Engineer: This site on a bacterial DUF2442 domain-containing protein mixes aromatic and aliphatic side chains with both acids and lysines. How does a nanobody cover the greasy parts while accommodating the charges?

The target is: MLHITSAKYLSGYKLWIAFDDGTSGEVDLANELKGSMFEPLKDLAEFQNVSVDPELETIVWPNGADLAPEFLKALQSKQSV

The starting nanobody is: QVQLVQSGGGLVQAGGSLRLSCAASVRDLSNYLMGWYRQAPGKQRELVADITEGGSTDYADSGKGRFTISRDNAKNTVYLQMNRLKPEDTAVYYCHALNKSSPSGEAWGQGTQVTVSS

Structure prediction before any mutation:
């Protein structure tokens, strides 16, 4: 089971994500904030309020939005050079 | 849970084309990473292509340049266009959906046979 161990805001809609498998990297969420739960996060002030939830062991925002570690890994892979 | 119903597939001669379709039983696919996997006899199931709601794609090297994944969110459907098919593309093809949010969950279509004759 994949988990997020840390997350850090970089710039724009980019985050640095560390996984418990020992890997880490950048993800860009600019094109992934669609739908009623994620549209509010297009406001960068709200987007920057990301944290790692210790129970879900993934990233969450105060409005209840979250992203699964498996999705973040897949997105990172697509965006890697 | 998401139910995935596939259509398309069949027998085609090498060099031909097929389009696979996968319809999902949800009102909104935006919460899912959608993809296609395939499994040939005696081999592990492998990714063919996937696509995020935002349009970011990944393609396995074996189909890169020949296969195109797309999604029509209004119809809750994802497609795989396969061109210049080769006998090596013969496999059962599976539609796949990965929930973007926790708890993570995935769903698989029933599978469709693609057979490419030389």
């Amino acid at each position: 089971m994949l988990h997020i161990t840390s997350a850090k805001y970089l710039s724009g809609y980019k985050l640095w994500i560390a996984f418990d498998d020992g890997t880490s990297g950048e993800v860009d969420l600019a094109n992934e904030l669609k739908g009623s739960m994620f549209e509010p996060l297009k406001d960068l002030a709200e987007f920057q309020n990301v944290s790692v939830d210790p129970e879900l062991e993934t990233i969450v925002w105060p409005n209840g939005a979250d992203l699964a570690p498996e999705f973040l890994k897949a997105l990172q892979s697509k965006q890697s050079v | 849970q998401v139910q995935l119903v596939q259509s398309g597939g069949g027998l085609v001669q090498a060099g031909g084309s097929l389009r696979l379709s996968c319809a999902a039983s949800v009102r909104d696919l935006s919460n899912y990473l959608m993809g296609w996997y395939r499994q040939a006899p005696g081999k592990q199931r492998e990714l063919v292509a996937d696509i995020t709601e935002g349009g970011s794609t990944d393609y396995a090297d074996s189909g890169k340049g020949r296969f195109t994944i797309s999604r029509d969110n209004a119809k809750n459907t994802v497609y795989l266009q396969m061109n210049r098919l080769k006998p090596e593309d013969t496999a059962v093809y599976y539609c796949h959906a990965l929930n973007k949010s926790s708890p993570s969950g995935e769903a698989w279509g029933q599978g469709t046979q693609v057979t490419v004759s030389s």

Analyst: We can compare each candidate with the parent, meaning the best design so far. All structures and binding outcomes here are computed, not measured. Numbering runs sequentially along each chain rather than following an antibody scheme.

Engineer: In the binder's CDR1, Ser30 grazes target Lys34 and Gly35, and Leu33 rests on target Phe71. What does Ser30Asn+Leu33Phe do to affinity?

Analyst: It sharply reduces predicted affinity, and no reliable binding arrangement emerges. A rigid ring may fit poorly against target Phe71, but either swap could be responsible.

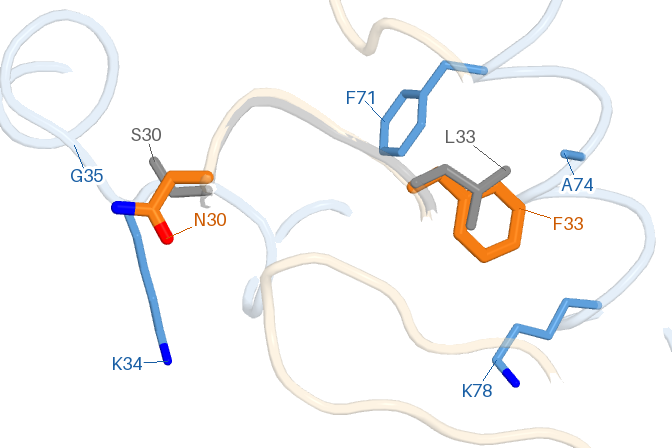
Ser30Asn+Leu33Phe near target Lys34, Gly35 and Phe71, with old side chains gray, new ones orange and target residues blue. Here and below, any dashes link polar atoms that lie close in one sampled model; the text counts only contacts that most of the models share.

Engineer: In CDR2, Ile51 has no steady target contact, while Asp58 lies against target Lys78. What is the net effect of Ile51Tyr+Asp58Gln?

Analyst: A large predicted loss, with the nanobody's placement uncertain. Removing an acid beside the lysine could hurt, as could a bulky tyrosine disturbing the binder's own fold.

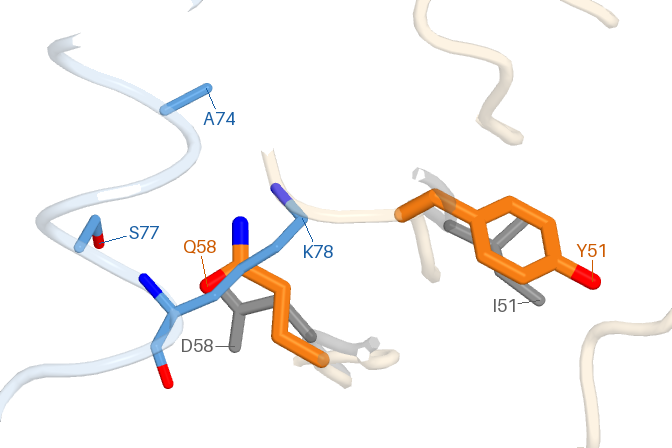
Ile51Tyr+Asp58Gln laid onto the parent's pose, near target Ala74, Ser77 and Lys78.

Engineer: Leu98 in CDR3 leans on target Glu70. Where does Leu98Gln stand relative to the parent?

Analyst: Far behind in predicted binding, with no dependable pose. This lone swap suggests the position needs a nonpolar side chain. Even a glutamate offers a hydrocarbon stem for leucine to cover.

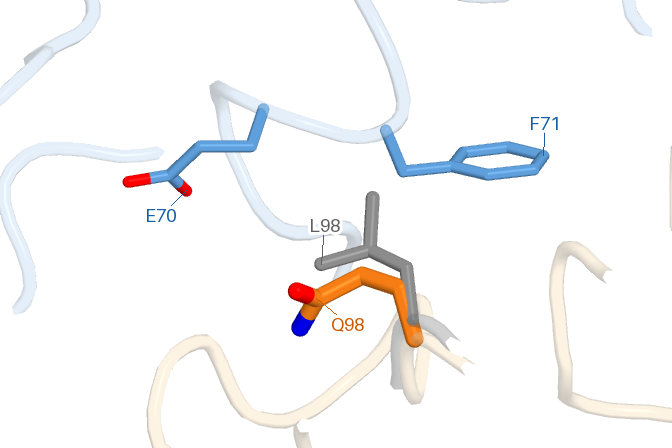
Leu98Gln laid onto the parent's pose, beside target Glu70 and Phe71.

Engineer: Ser56 in CDR2 skims target Glu32, Leu75 and Lys78, and Thr57 just reaches that lysine. How does Ser56Glu+Thr57Asp affect affinity?

Analyst: It leaves predicted affinity about the same, so the parent stays. Glu56 hydrogen-bonds to target Gln79 but sits near the like charge of target Glu32, and those effects may cancel. Asp57 still only brushes target Lys78.

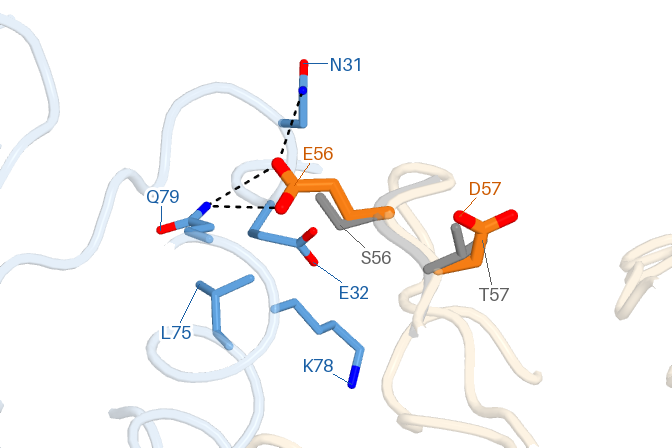
Ser56Glu+Thr57Asp near target Glu32, Leu75, Lys78 and Gln79.

Engineer: Thr52 in CDR2 hydrogen-bonds to target Glu32 and nestles against it and Lys78. Leu98 still meets target Glu70. What is the net result of Thr52Asp+Leu98Pro?

Analyst: A heavy loss in modelled binding, without a trustworthy pose. Aspartate would replace a hydrogen-bond donor with a charge that repels target Glu32, while proline removes the leucine and constrains the backbone. Either could suffice.

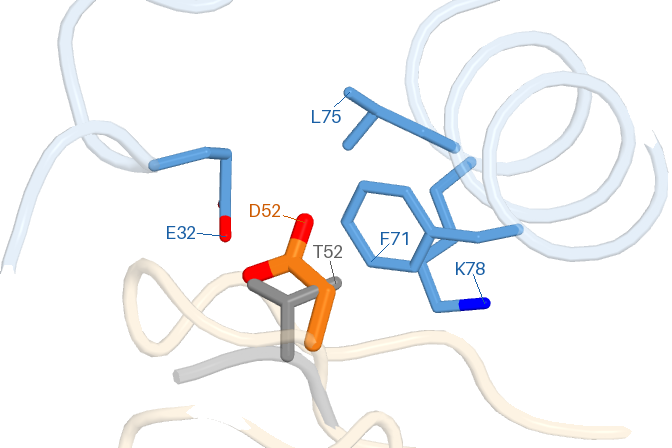
Thr52Asp laid onto the parent's pose, among target Glu32, Phe71, Leu75 and Lys78.

Engineer: Asp50 in CDR2 forms a salt bridge with target Lys78. How does Asp50Asn compare with the parent?

Analyst: It falls far behind in predicted binding and finds no convincing placement. Asparagine keeps nearly the same shape but is neutral, so the charge probably matters.

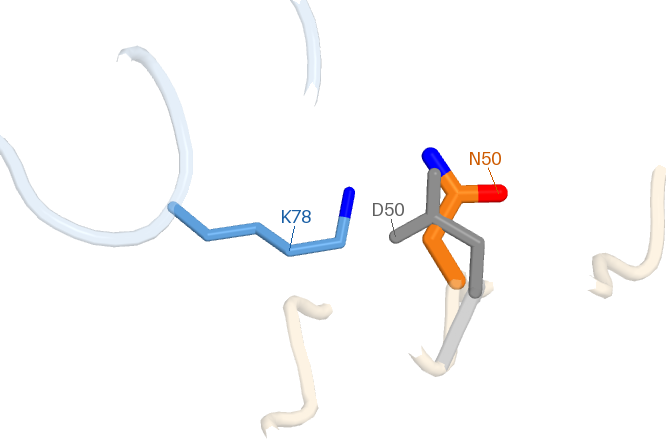
Asp50Asn laid onto the parent's pose, beside target Lys78.

Engineer: Glu53 in CDR2 touches target Lys34 and sits near the like-charged target Glu32. Ser101 in CDR3 hydrogen-bonds to the backbone of target Asp66. What does Glu53Thr+Ser101His do to affinity?

Analyst: It lowers predicted affinity. Thr53 hydrogen-bonds to target Glu32 and meets Phe71, while His101 reaches target Phe38 and bonds to Asp66. However, binder Lys100 loses its hydrogen bond to the target Glu32 backbone, and binder Ser102 loses one to target Asp66. The new contacts may not repay those losses.

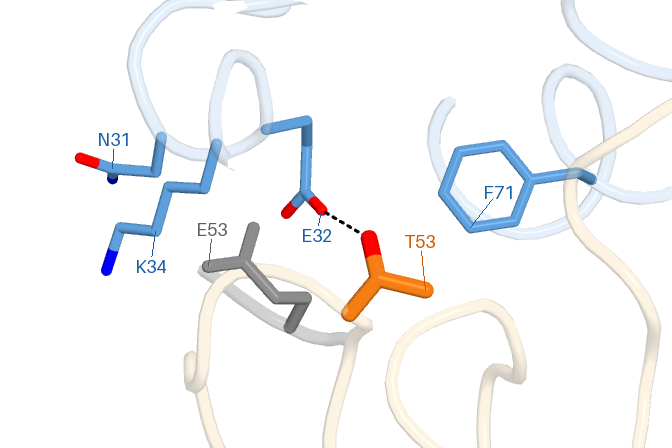
Glu53Thr near target Glu32, Lys34 and Phe71.

Engineer: Asp58 adjoins target Lys78, and Ser104 in CDR3 hydrogen-bonds to target Glu70. What is the net effect of Asp58Lys+Ser104Val?

Analyst: A large predicted loss, and the pose is unresolved. Lysine would face another positive charge, and valine lacks serine's hydroxyl. Both replacements tried for Asp58 remove its negative charge, but neither comes alone.

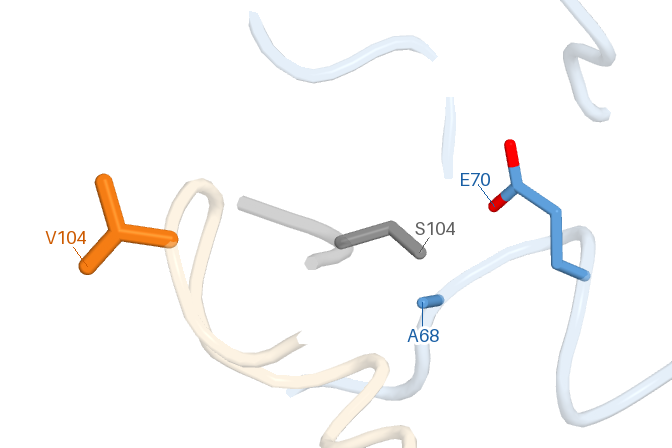
Ser104Val laid onto the parent's pose, near target Ala68 and Glu70.

Engineer: Asp50 pairs with target Lys78, and Ile51 has no consistent partner. Where does Asp50Glu+Ile51Met stand?

Analyst: Far behind the parent in predicted binding, with no credible pose. The charge survives, so the salt bridge may also depend on aspartate's shorter reach, though Ile51Met could be the cause instead.

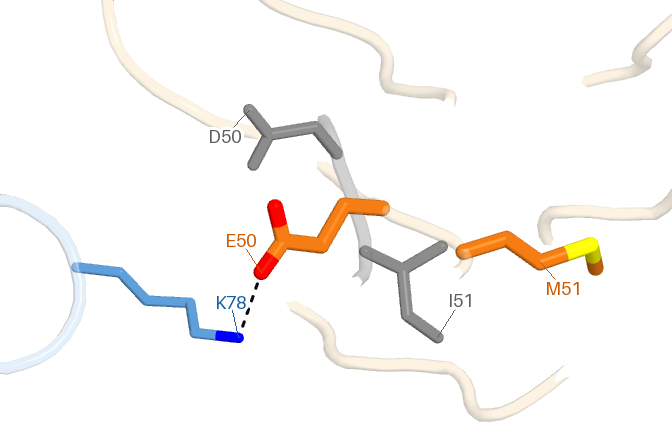
Asp50Glu+Ile51Met near target Lys78.

Engineer: Ser56 lightly touches target Glu32, Leu75 and Lys78, and Asn99 in CDR3 grazes target Ala68. What happens to affinity with Ser56Thr+Asn99Asp?

Analyst: Predicted affinity drops. Thr56 settles against target Lys78 and Asp99 still only grazes target Ala68, but binder Ser102 and Ser104 lose hydrogen bonds to target Asp66 and Glu70, respectively. An added acid may unsettle CDR3 near those acidic residues.

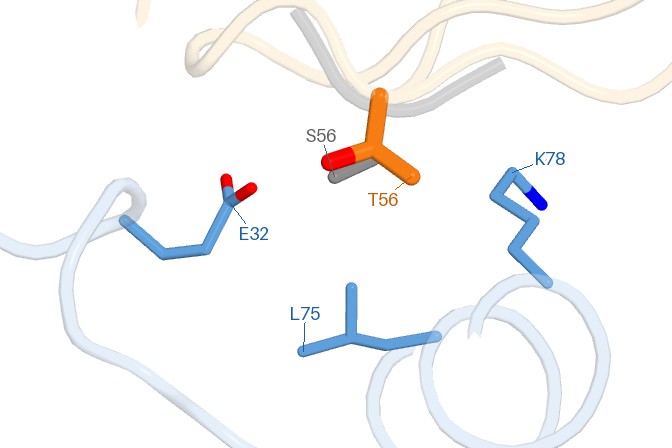
Ser56Thr near target Glu32, Leu75 and Lys78.

Engineer: Asn31 in CDR1 brushes target Phe38, and Ser101 bonds to the target Asp66 backbone. What is the net result of Asn31Gly+Ser101Arg?

Analyst: A gain in predicted binding, and this becomes the parent. Arg101 lies against target Phe38, hydrogen-bonds to the Gly64 backbone and forms a salt bridge with Asp66. Gly31 makes no steady contact, and binder Ser104 loses its bond to target Glu70. Arginine looks the likelier contributor, although the swaps come together.

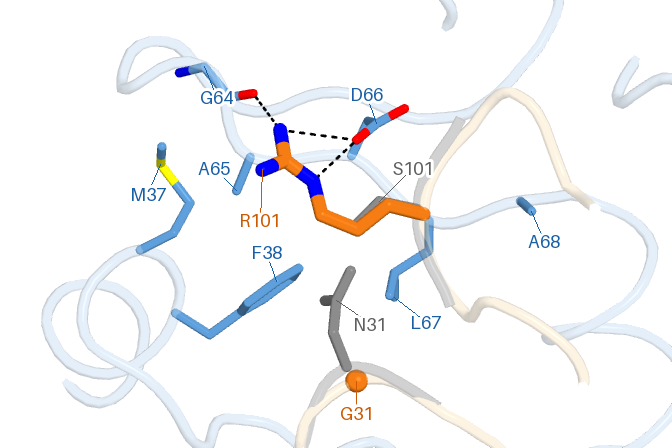
Asn31Gly+Ser101Arg near target Phe38, Gly64 and Asp66.

Engineer: With Arg101 now engaging target Phe38, Gly64 and Asp66, where does Arg101Lys stand?

Analyst: Behind the new parent in predicted binding. Lysine keeps the contact with target Phe38 but loses the hydrogen bond and salt bridge. Positive charge alone seems insufficient, perhaps because arginine's broad guanidinium group can serve several partners at once.

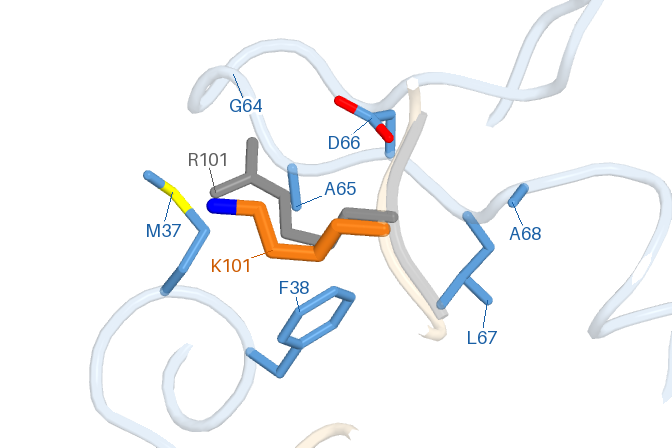
Arg101Lys near target Phe38, Gly64 and Asp66.

Engineer: In this parent, Leu33 only skims target Phe71, Ala74 and Lys78. What does Leu33Met do to affinity?

Analyst: It raises predicted affinity greatly and is carried forward. Met33 fits against target Phe71 and Ala74. Its flexible, unbranched chain probably follows this helix surface better than leucine does, or than the phenylalanine in the earlier pair could.

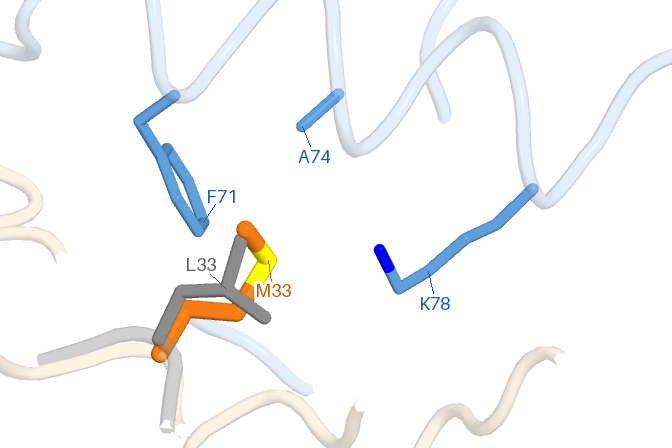
Leu33Met beside target Phe71, Ala74 and Lys78.

Engineer: Glu53 rests against target Lys34. What is the net effect of Glu53Gln?

Analyst: A large predicted loss. Gln53 still touches target Lys34, and it also contacts target Glu32 and hydrogen-bonds to its backbone, so the contacts don't explain the result. Attraction between the acid and the lysine may matter, which would also fit the threonine candidate.

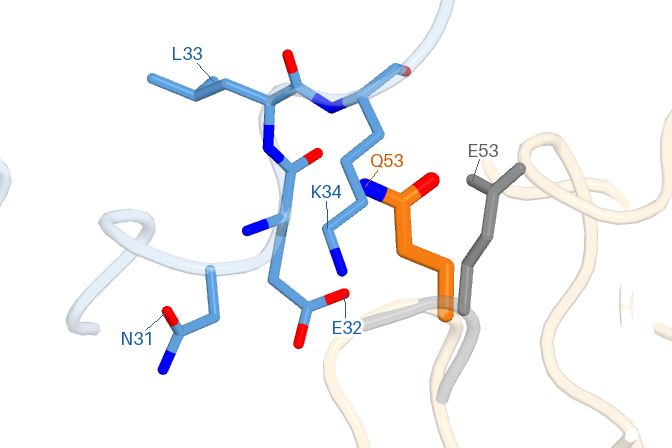
Glu53Gln beside target Glu32 and Lys34.

Engineer: Asn99 grazes target Ala68 and Phe71. Its CDR3 neighbor Lys100 lies against target Phe38, Leu67 and Phe71 and hydrogen-bonds to the backbones of target Glu32, Lys34 and Ala68. Where does Asn99Val+Lys100Gly stand?

Analyst: Ahead in predicted binding, so it becomes the parent. The pose shifts: Val99 takes over the contact with target Phe38 and the backbone bond to Ala68, while Gly100 hardly touches the target. Binder Ser30 now meets target Lys34, Met33 reaches target Leu75, and the Glu53 backbone bonds to target Glu32, although some packing by binder Asp50, Thr52 and Arg101 is lost. Glycine may give the loop freedom to seat valine on the nonpolar patch, but neither swap is tested alone.

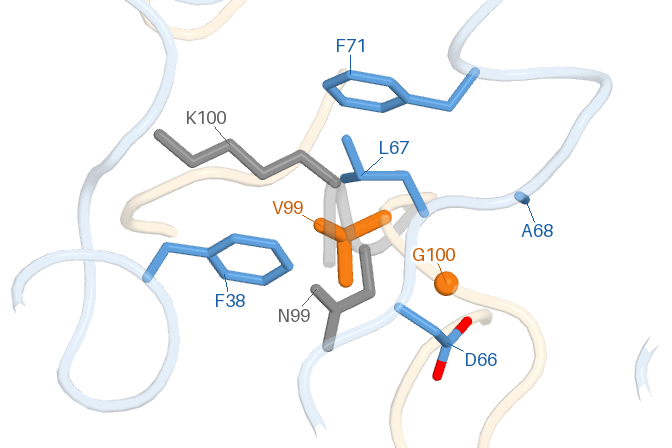
Asn99Val+Lys100Gly, with the old binder laid onto the new pose, near target Phe38, Leu67, Ala68 and Phe71.

Engineer: Ser30 now touches target Lys34, and Val99 holds target Phe38 and the Ala68 backbone. How does Ser30Tyr+Val99Trp affect affinity?

Analyst: It sharply reduces predicted affinity. Tyr30 merely brushes target Lys34, Gly35 and Phe38. Trp99 keeps the backbone bond but loses target Phe38. Despite new contacts elsewhere, Met33 leaves target Leu75 and Arg101 loses a bond to the target Leu56 backbone. One or both rings may be too bulky for this fit.

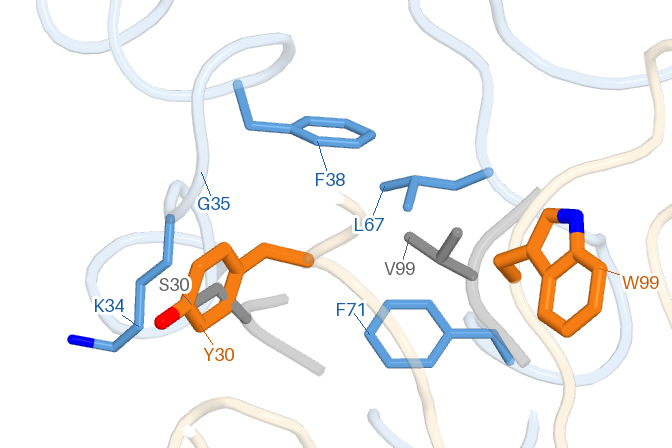
Ser30Tyr+Val99Trp near target Lys34, Gly35, Phe38 and Phe71.

Engineer: Which design comes out best overall?

Analyst: The one carrying Asn31Gly+Leu33Met+Asn99Val+Lys100Gly+Ser101Arg. It is predicted to bind far better than the start, with a confidently modelled interface.

Its sequence is: QVQLVQSGGGLVQAGGSLRLSCAASVRDLSGYMMGWYRQAPGKQRELVADITEGGSTDYADSGKGRFTISRDNAKNTVYLQMNRLKPEDTAVYYCHALVGRSPSGEAWGQGTQVTVSS

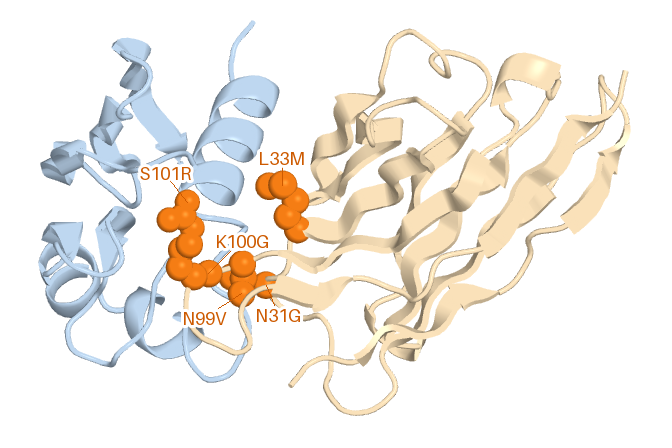
The whole final complex, with the target pale blue, the binder pale orange and side chains that differ from the start as orange spheres.

Engineer: What does this target want from a binder?

Analyst: The predictions favor a nonpolar center of modestly sized side chains: Met33 on target Phe71, Ala74 and Leu75, Leu98 on target Ala68, Glu70 and Phe71, and Val99 on target Phe38, with Gly100 alongside.

Around it, they favor specific polar partners. Asp50 pairs with target Lys78, with binder Asp58 nearby. Thr52 hydrogen-bonds to target Glu32, and Glu53 lies against target Lys34. Arginine is preferred to lysine at binder position 101. In the final pose its salt bridge is with target Glu70, and it bonds to the backbones of target Leu2 and Leu56, while binder Ser102 holds target Asp66.

The clearest things to avoid are neutralizing Asp50 or Glu53 and making Leu98 polar. Large rings at binder positions 30, 33 and 99 also look unfavorable, though that evidence comes only from paired swaps.